# Design review: a nanobody against ribosomal protein bS20

The nanobody covered a largely helical surface of small ribosomal subunit protein bS20 from Lentisphaerota. Lysines and arginines dominated this surface, which also included a short loop and a few hydrophobic side chains.

Target sequence: MPNTPSAKKRLRSDVRRRFINRAHKSRVKTSEQRLTTAIEAADADAAKAALVVCFAELDRAAKHGTIHKNKADRKKQRLSLRVNKLA

Starting nanobody: QVQLQESGGGLVQAGGSLRLSCTTSGFTDDDYSDSWFRQAPGEEREFVGEIDKEGLGTRYADSVKGRFTISRDNAKNTFYLQMNSLKTEDTAVYYCARWDFWGPPGDGLEAYDPWGQGTQVTVSS

Here is the predicted structure of the unmutated complex.
Amino acid sequence: MPNTPSAKKRLRSDVRRRFINRAHKSRVKTSEQRLTTAIEAADADAAKAALVVCFAELDRAAKHGTIHKNKADRKKQRLSLRVNKLA
Amino acid sequence: QVQLQESGGGLVQAGGSLRLSCTTSGFTDDDYSDSWFRQAPGEEREFVGEIDKEGLGTRYADSVKGRFTISRDNAKNTFYLQMNSLKTEDTAVYYCARWDFWGPPGDGLEAYDPWGQGTQVTVSS
Repeated sequence: MPNTPSAKKRLRSDVRRRFINRAHKSRVKTSEQRLTTAIEAADADAAKAALVVCFAELDRAAKHGTIHKNKADRKKQRLSLRVNKLA
Repeated sequence: QVQLQESGGGLVQAGGSLRLSCTTSGFTDDDYSDSWFRQAPGEEREFVGEIDKEGLGTRYADSVKGRFTISRDNAKNTFYLQMNSLKTEDTAVYYCARWDFWGPPGDGLEAYDPWGQGTQVTVSS
């Protein structure tokens, strides 16, 4: 129950943060879906292009503090492994 | 709502083996990794190892490399910790925990949610 100025400010910041997180989550998930589609089609060129977009969205999310850099780095490594298996 | 439950703990002699299970329930479409931690009396929880959602990658603390193996069976919603060559210093409560890619912000233990309730492993000499 937020009934102090600090608690009310924190509640509004939490709502704004959740909106920003959903936006970054949507962009990252969309880019990953496009990558998955390219991988399933065995289209290495499309997969490499989609991977670049995934990296950009992950870096943007990390820059804005939506995820920690180490989460972004782990995800990039895992996505790269998926693409490398096409060769 | 995702939930985790450990099982398989018990008493074992040094040099022995034990396999722990962590059953997951609930649904998420988020990416995640699942981890084992342990806590000896009077110590902080320490990372043991992790496995990614697909089971393609694992990572281990140096103190358990070569002795412990993490695997998963996603058809059973379960991941495992196979502990071989157990030592008395492996005595601890073992916890499973999830690191949801979109979960709580932060580093360290606060980044994991949910946690299991723990299972005791006791290694006697």

All structures and binding effects were computed, not measured. Residues are numbered sequentially along each chain, rather than by an antibody scheme. Every mutation was made in the binder, and each mutant was compared with the parent sequence, meaning the best design up to that point.

## 1. G57L and P105L

G57 in CDR2 had no consistent target contact, and P105 in CDR3 only grazed target H68. Replacing both with leucine was predicted to enhance affinity, and both mutations were kept. L57 lay against target Q77, R78 and L81, and L105 against target I67 and H68. Added nonpolar contact probably helped, although this mutant did not separate the two contributions.

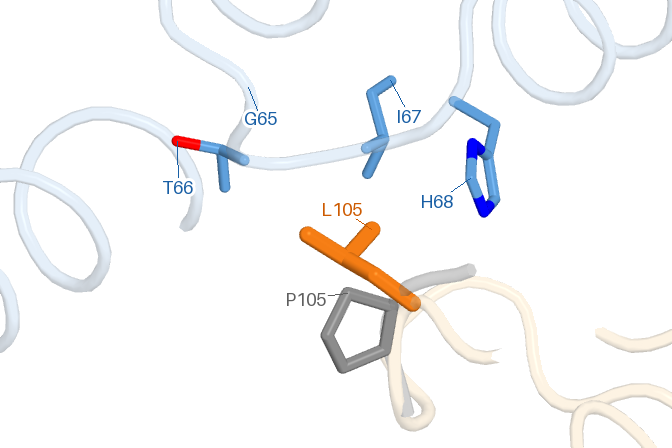
Binder mutation P105L beside target G65, T66, I67 and H68, with the old side chain gray, the new one orange and target residues blue. These views use one predicted model apiece and draw its polar contacts as dashes; the text follows the consensus of the predictions, so the two can differ.

## 2. E50D

E50 in CDR2 formed a salt bridge with target R74. With E50D, the modelled complex seemed more tightly bound, and this became the parent sequence. Aspartate kept the bridge. Binder D31, L57 and W99 gained packing against target K75, R74 and N70, respectively, while L105 lost its packing against target H68. The shorter acid may have let its neighbours settle closer.

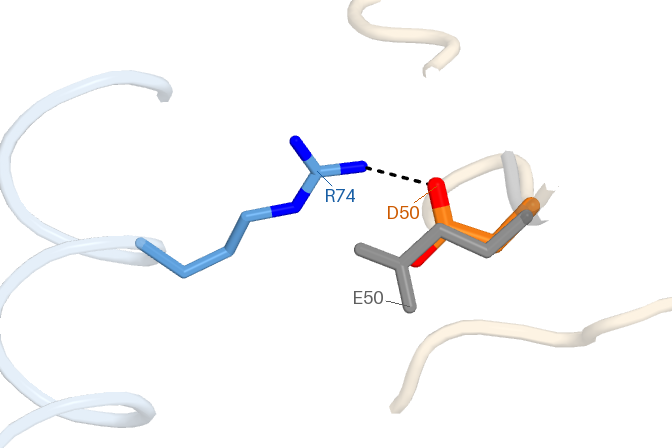
Binder mutation E50D beside target R74.

## 3. E54W

In the parent sequence, E54 in CDR2 paired with target R82. Predicted affinity following E54W turned out far lower. Tryptophan rested against R82 but could not replace the charge pair, and binder D52 also lost its salt bridge to target R78. This arginine-rich patch probably needed negative charge more than aromatic bulk.

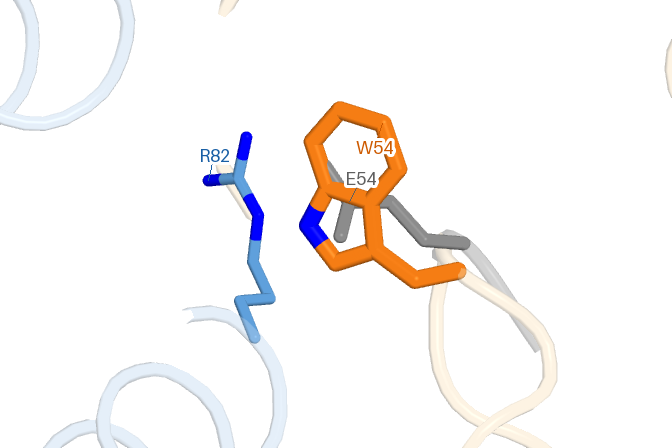
Binder mutation E54W beside target R82.

## 4. L105P

L105, which leaned on target I67, was returned to proline. The reversion was predicted to roughly preserve affinity, and the parent sequence kept leucine. Proline only brushed target H68, so the I67 contact appeared dispensable. This suggested that G57L had supplied most of the first mutant's gain.

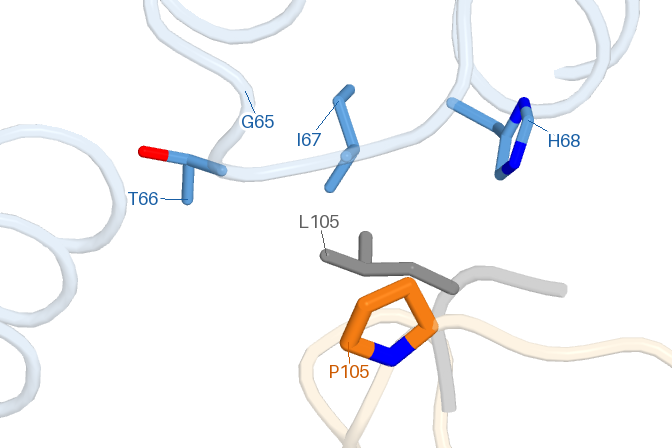
Binder mutation L105P beside target G65, T66, I67 and H68.

## 5. D30Q

D30 in CDR1 made a salt bridge to target K25. With D30Q, the modelled complex seemed about as tightly bound, and the mutation was not adopted. Glutamine made only glancing contact with target K25 and K29. The bridge may have been worth little, as is common where water competes for charged groups.

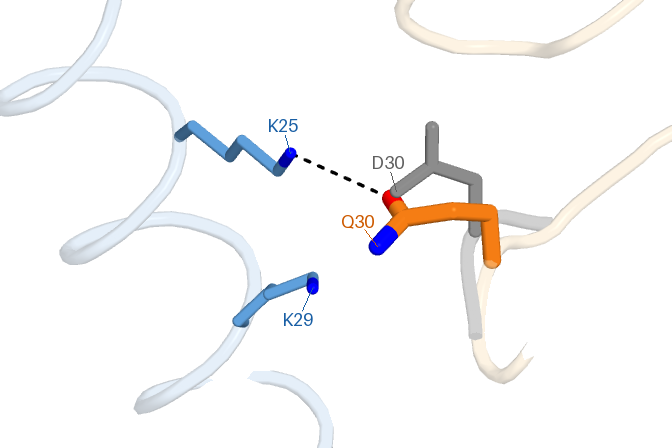
Binder mutation D30Q beside target K25 and K29.

## 6. R59Y and W99Y

R59 in CDR2 sat against target R74 despite their like charges, and W99 in CDR3 touched target N70 and K71. Computed affinity after both became tyrosine was essentially unchanged, so the parent sequence stood.

Y59 hydrogen-bonded to target Q77 and packed against it, R78 and L81, while Y99 met target K71 and R74. Binder D31, however, lost its packing with target K75 and its bridge to R78. Gains and losses may have cancelled.

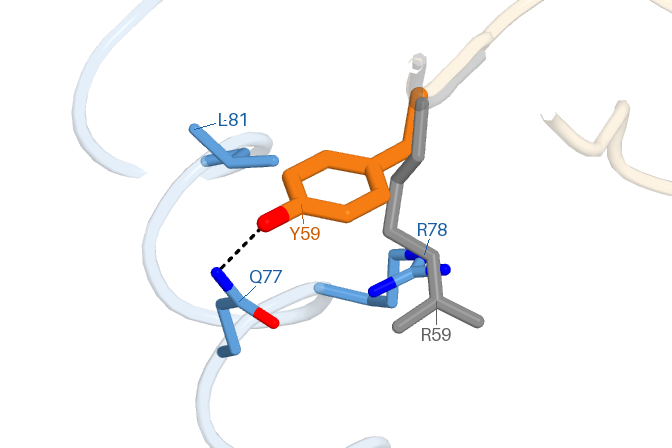
Binder mutation R59Y beside target Q77, R78 and L81, with the old binder overlaid on the new pose.

## 7. W99K

W99, still resting on target N70 and K71, was changed to lysine. Compared with the parent sequence, this was predicted to enhance affinity, and it was carried forward. K99 had no persistent target contact, so the contacts did not readily explain the gain. Binder D31 was no longer close to the like-charged target E32, but that relief had also accompanied L105P without benefit.

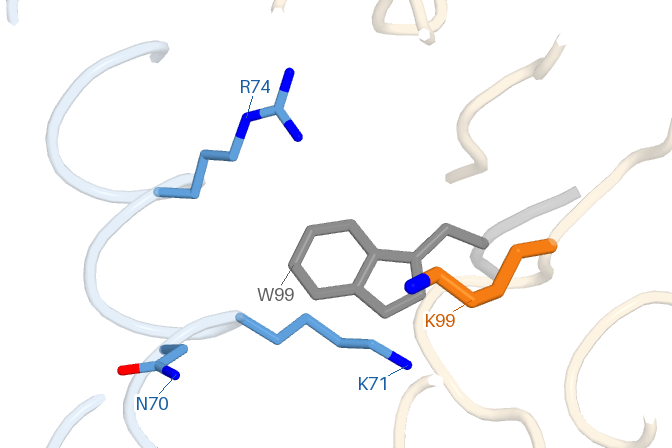
Binder mutation W99K beside target N70, K71 and R74.

## 8. K53Y

K53 in CDR2 only skimmed target R78. With K53Y, the modelled complex seemed far more loosely bound, and lysine stayed. Tyrosine found no lasting partner, and the nanobody adopted a different pose. K53 may have supported the shape of its acidic loop, since its direct contact was too faint to explain the loss.

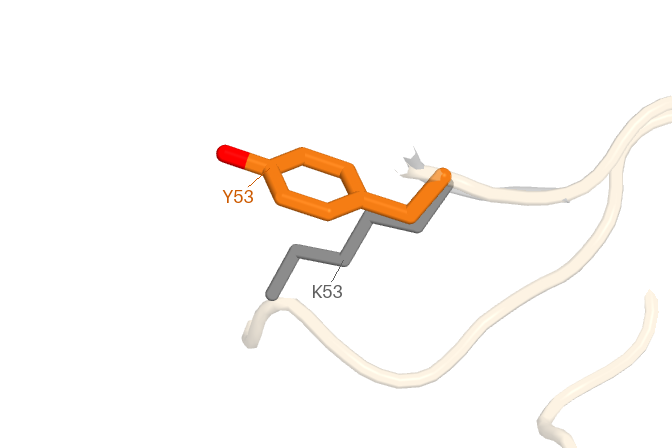
Binder mutation K53Y, with the old binder overlaid on the new pose and no target residue near enough to draw.

## 9. F101I and W102D

In CDR3, F101 nestled among target L58, I67, K71 and K75, with a backbone hydrogen bond to K71. W102 covered target K25, V28, T66 and I67. Predicted affinity following F101I and W102D turned out far lower, and both were discarded. The mutant could not be placed reliably on the target. Removing both rings probably stripped the interface of its hydrophobic centre, though neither mutation could be blamed individually.

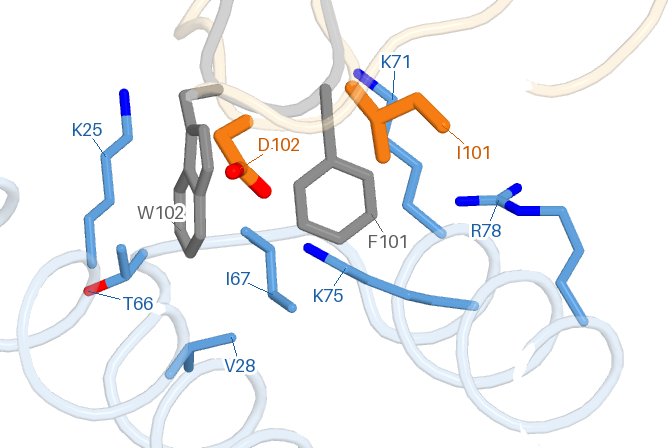
Binder mutations F101I and W102D among target K25, V28, T66, I67, K71, K75 and R78.

## 10. L105G

L105, in contact with target I67, was changed to glycine. This was predicted to reduce affinity, so leucine remained. Glycine scarcely reached target K71, although binder G103 gained a backbone hydrogen bond to it. Because proline had been tolerated without packing against I67, extra loop flexibility was a likelier cause than the lost contact alone.

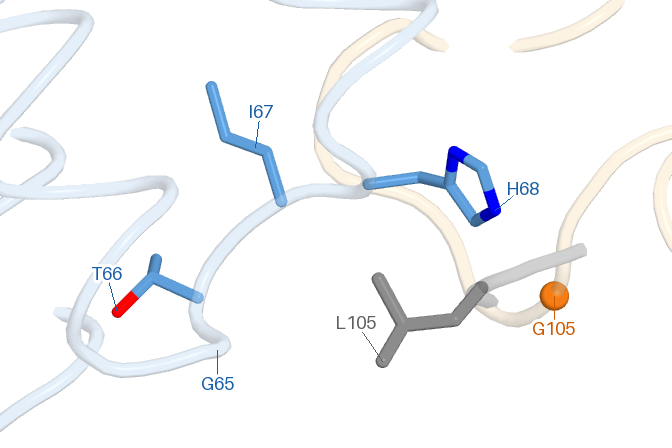
Binder mutation L105G beside target G65, T66, I67 and H68.

## 11. F101D and W102Q

F101 and W102 together covered the patch around target V28, L58 and I67. With aspartate and glutamine in their places, the modelled complex seemed much more loosely bound, and neither was kept. Both touched the target only lightly, and binder L105 lost its packing against I67. Even with target lysines nearby, an acid and an amide apparently could not substitute for aromatic packing.

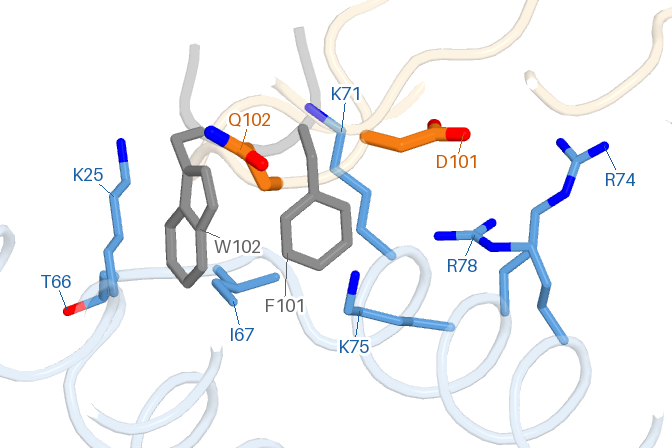
Binder mutations F101D and W102Q among target K25, T66, I67, K71, R74, K75 and R78.

## 12. E54Y and W102Y

E54 now paired with target R78, while W102 spanned target K25, V28, T66 and I67. Computed affinity after both became tyrosine was far lower, and the mutant was dropped.

Y54 lay against target R78 and R82, hydrogen-bonding to the latter. Y102 packed against target K25, V28 and K29 and made a backbone hydrogen bond to K25, but no longer covered T66 and I67. The missing charge, the missing loop contact or both could have been responsible.

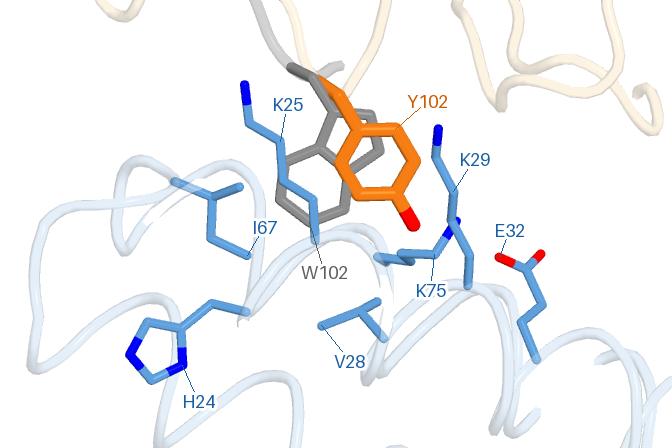
Binder mutation W102Y among target H24, K25, V28, K29, E32, I67 and K75.

## 13. D52W and E54D

D52 and E54 in CDR2 both formed salt bridges with target R78, and D52 also packed against it. Together, D52W and E54D were predicted to reduce affinity sharply, leaving the parent sequence in place. No dependable pose emerged. A bulky ring in place of an acid may have disrupted the pairing with R78, but this mutant alone could not assign the cause.

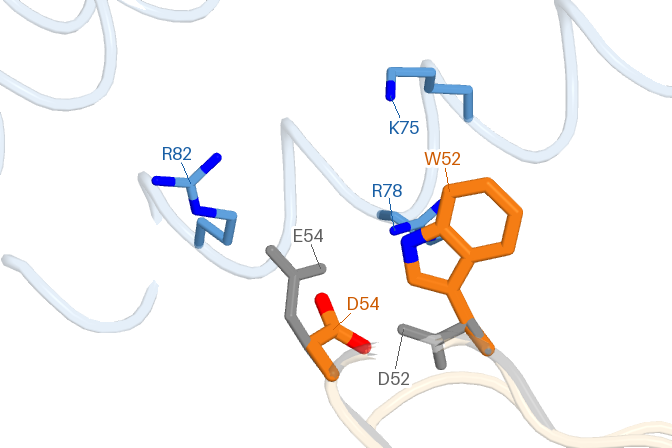
Binder mutations D52W and E54D beside target K75, R78 and R82, with the mutant overlaid on the earlier pose.

## 14. F101Q

F101 was mutated alone in its niche among target L58, I67, K71 and K75. With F101Q, the modelled complex seemed far more loosely bound, and phenylalanine was retained. Glutamine still touched I67 and K75 but lost the packing against L58 and K71 and the backbone hydrogen bond. New contacts elsewhere did not compensate, suggesting that the niche needed a large nonpolar side chain.

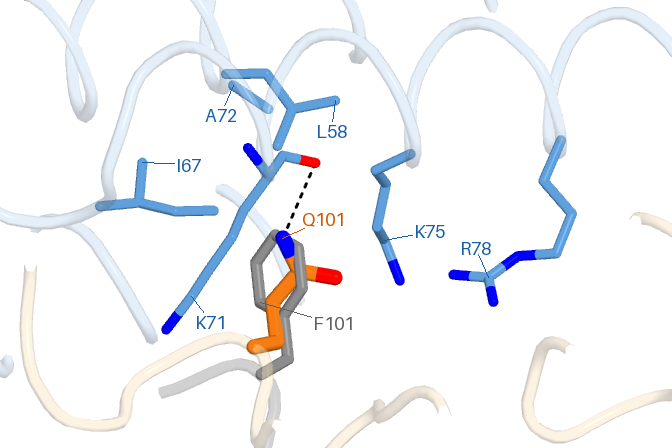
Binder mutation F101Q among target L58, I67, K71, A72, K75 and R78.

## 15. E54D

E54, bridged to target R78, was shortened to aspartate with no accompanying mutation. Predicted affinity turned out higher, and E54D joined the parent sequence. D54 kept the bridge, binder D52 added packing and a salt bridge with target R74, and L105 gained a backbone hydrogen bond to target H68. The shorter acid probably allowed a closer fit while conserving charge. This also pointed to D52W as the source of the loss in mutant 13.

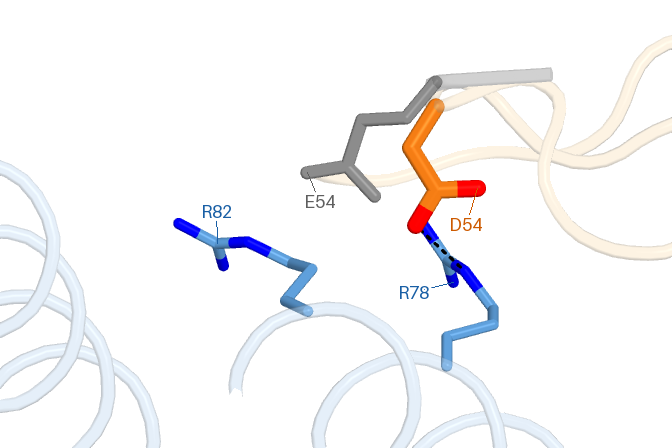
Binder mutation E54D beside target R78 and R82.

## 16. L56T and F101K

L56 in CDR2 lay across target R78, L81 and R82, and F101 sat among target L58, I67, K71 and K75. Compared with the parent sequence, L56T with F101K was predicted to reduce affinity greatly, and neither was adopted. The mutant's placement was too uncertain to read contacts from. Lost hydrophobic surface at either site, or repulsion between K101 and the target's lysines, may have contributed.

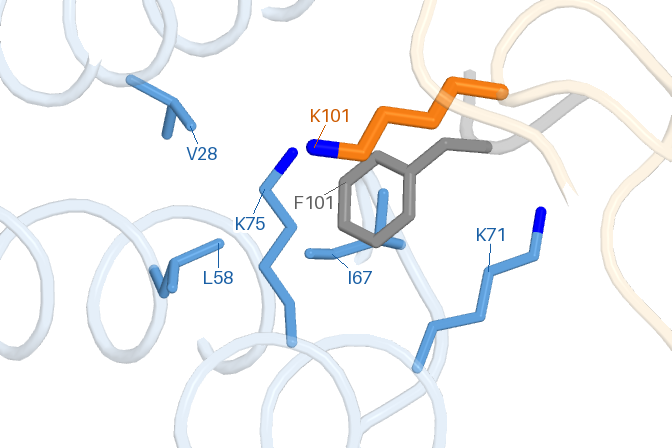
Binder mutation F101K among target V28, L58, I67, K71 and K75, with the mutant overlaid on the earlier pose.

## The final design and what the target favored

The best design was mutant 15, which carried E50D, E54D, G57L, W99K and P105L. Its interface was modelled with confidence, and it was predicted to bind far better than the starting nanobody.

Final sequence: QVQLQESGGGLVQAGGSLRLSCTTSGFTDDDYSDSWFRQAPGEEREFVGDIDKDGLLTRYADSVKGRFTISRDNAKNTFYLQMNSLKTEDTAVYYCARKDFWGPLGDGLEAYDPWGQGTQVTVSS

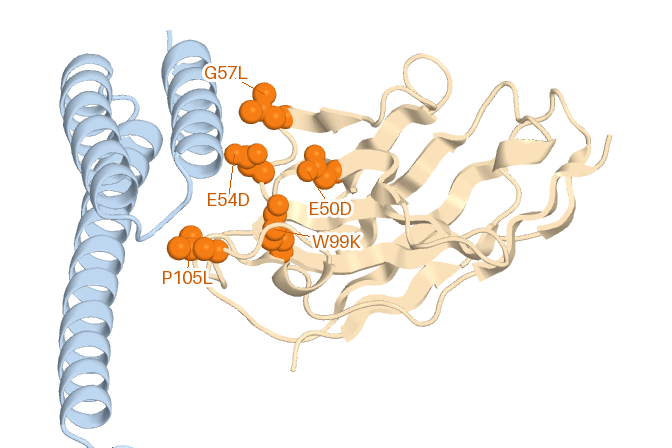
The whole final complex, with the target pale blue, the binder pale orange and side chains that differ from the start shown as orange spheres.

The predictions favored an aromatic pair in CDR3, with binder F101 against target L58 and I67, and W102 across target V28, T66 and I67. The evidence was firmest for F101, since W102 was never mutated alone.

Beside this core, they favored short acids at binder positions 50, 52 and 54, facing target R74 and R78. Aspartate outperformed glutamate at both 50 and 54. Binder L56 and L57 supplied nonpolar contact along the same helix, though L56 was not tested separately. Lysine was preferred to tryptophan at binder position 99, leucine or proline served at 105, and position 30 tolerated glutamine.

The predictions argued against aromatic residues at binder positions 52 to 54, glycine at 105, and polar or charged replacements for the aromatic pair. Overall, they favored a binder that covered the target's hydrophobic patch with rings and met the neighbouring arginines with aspartates.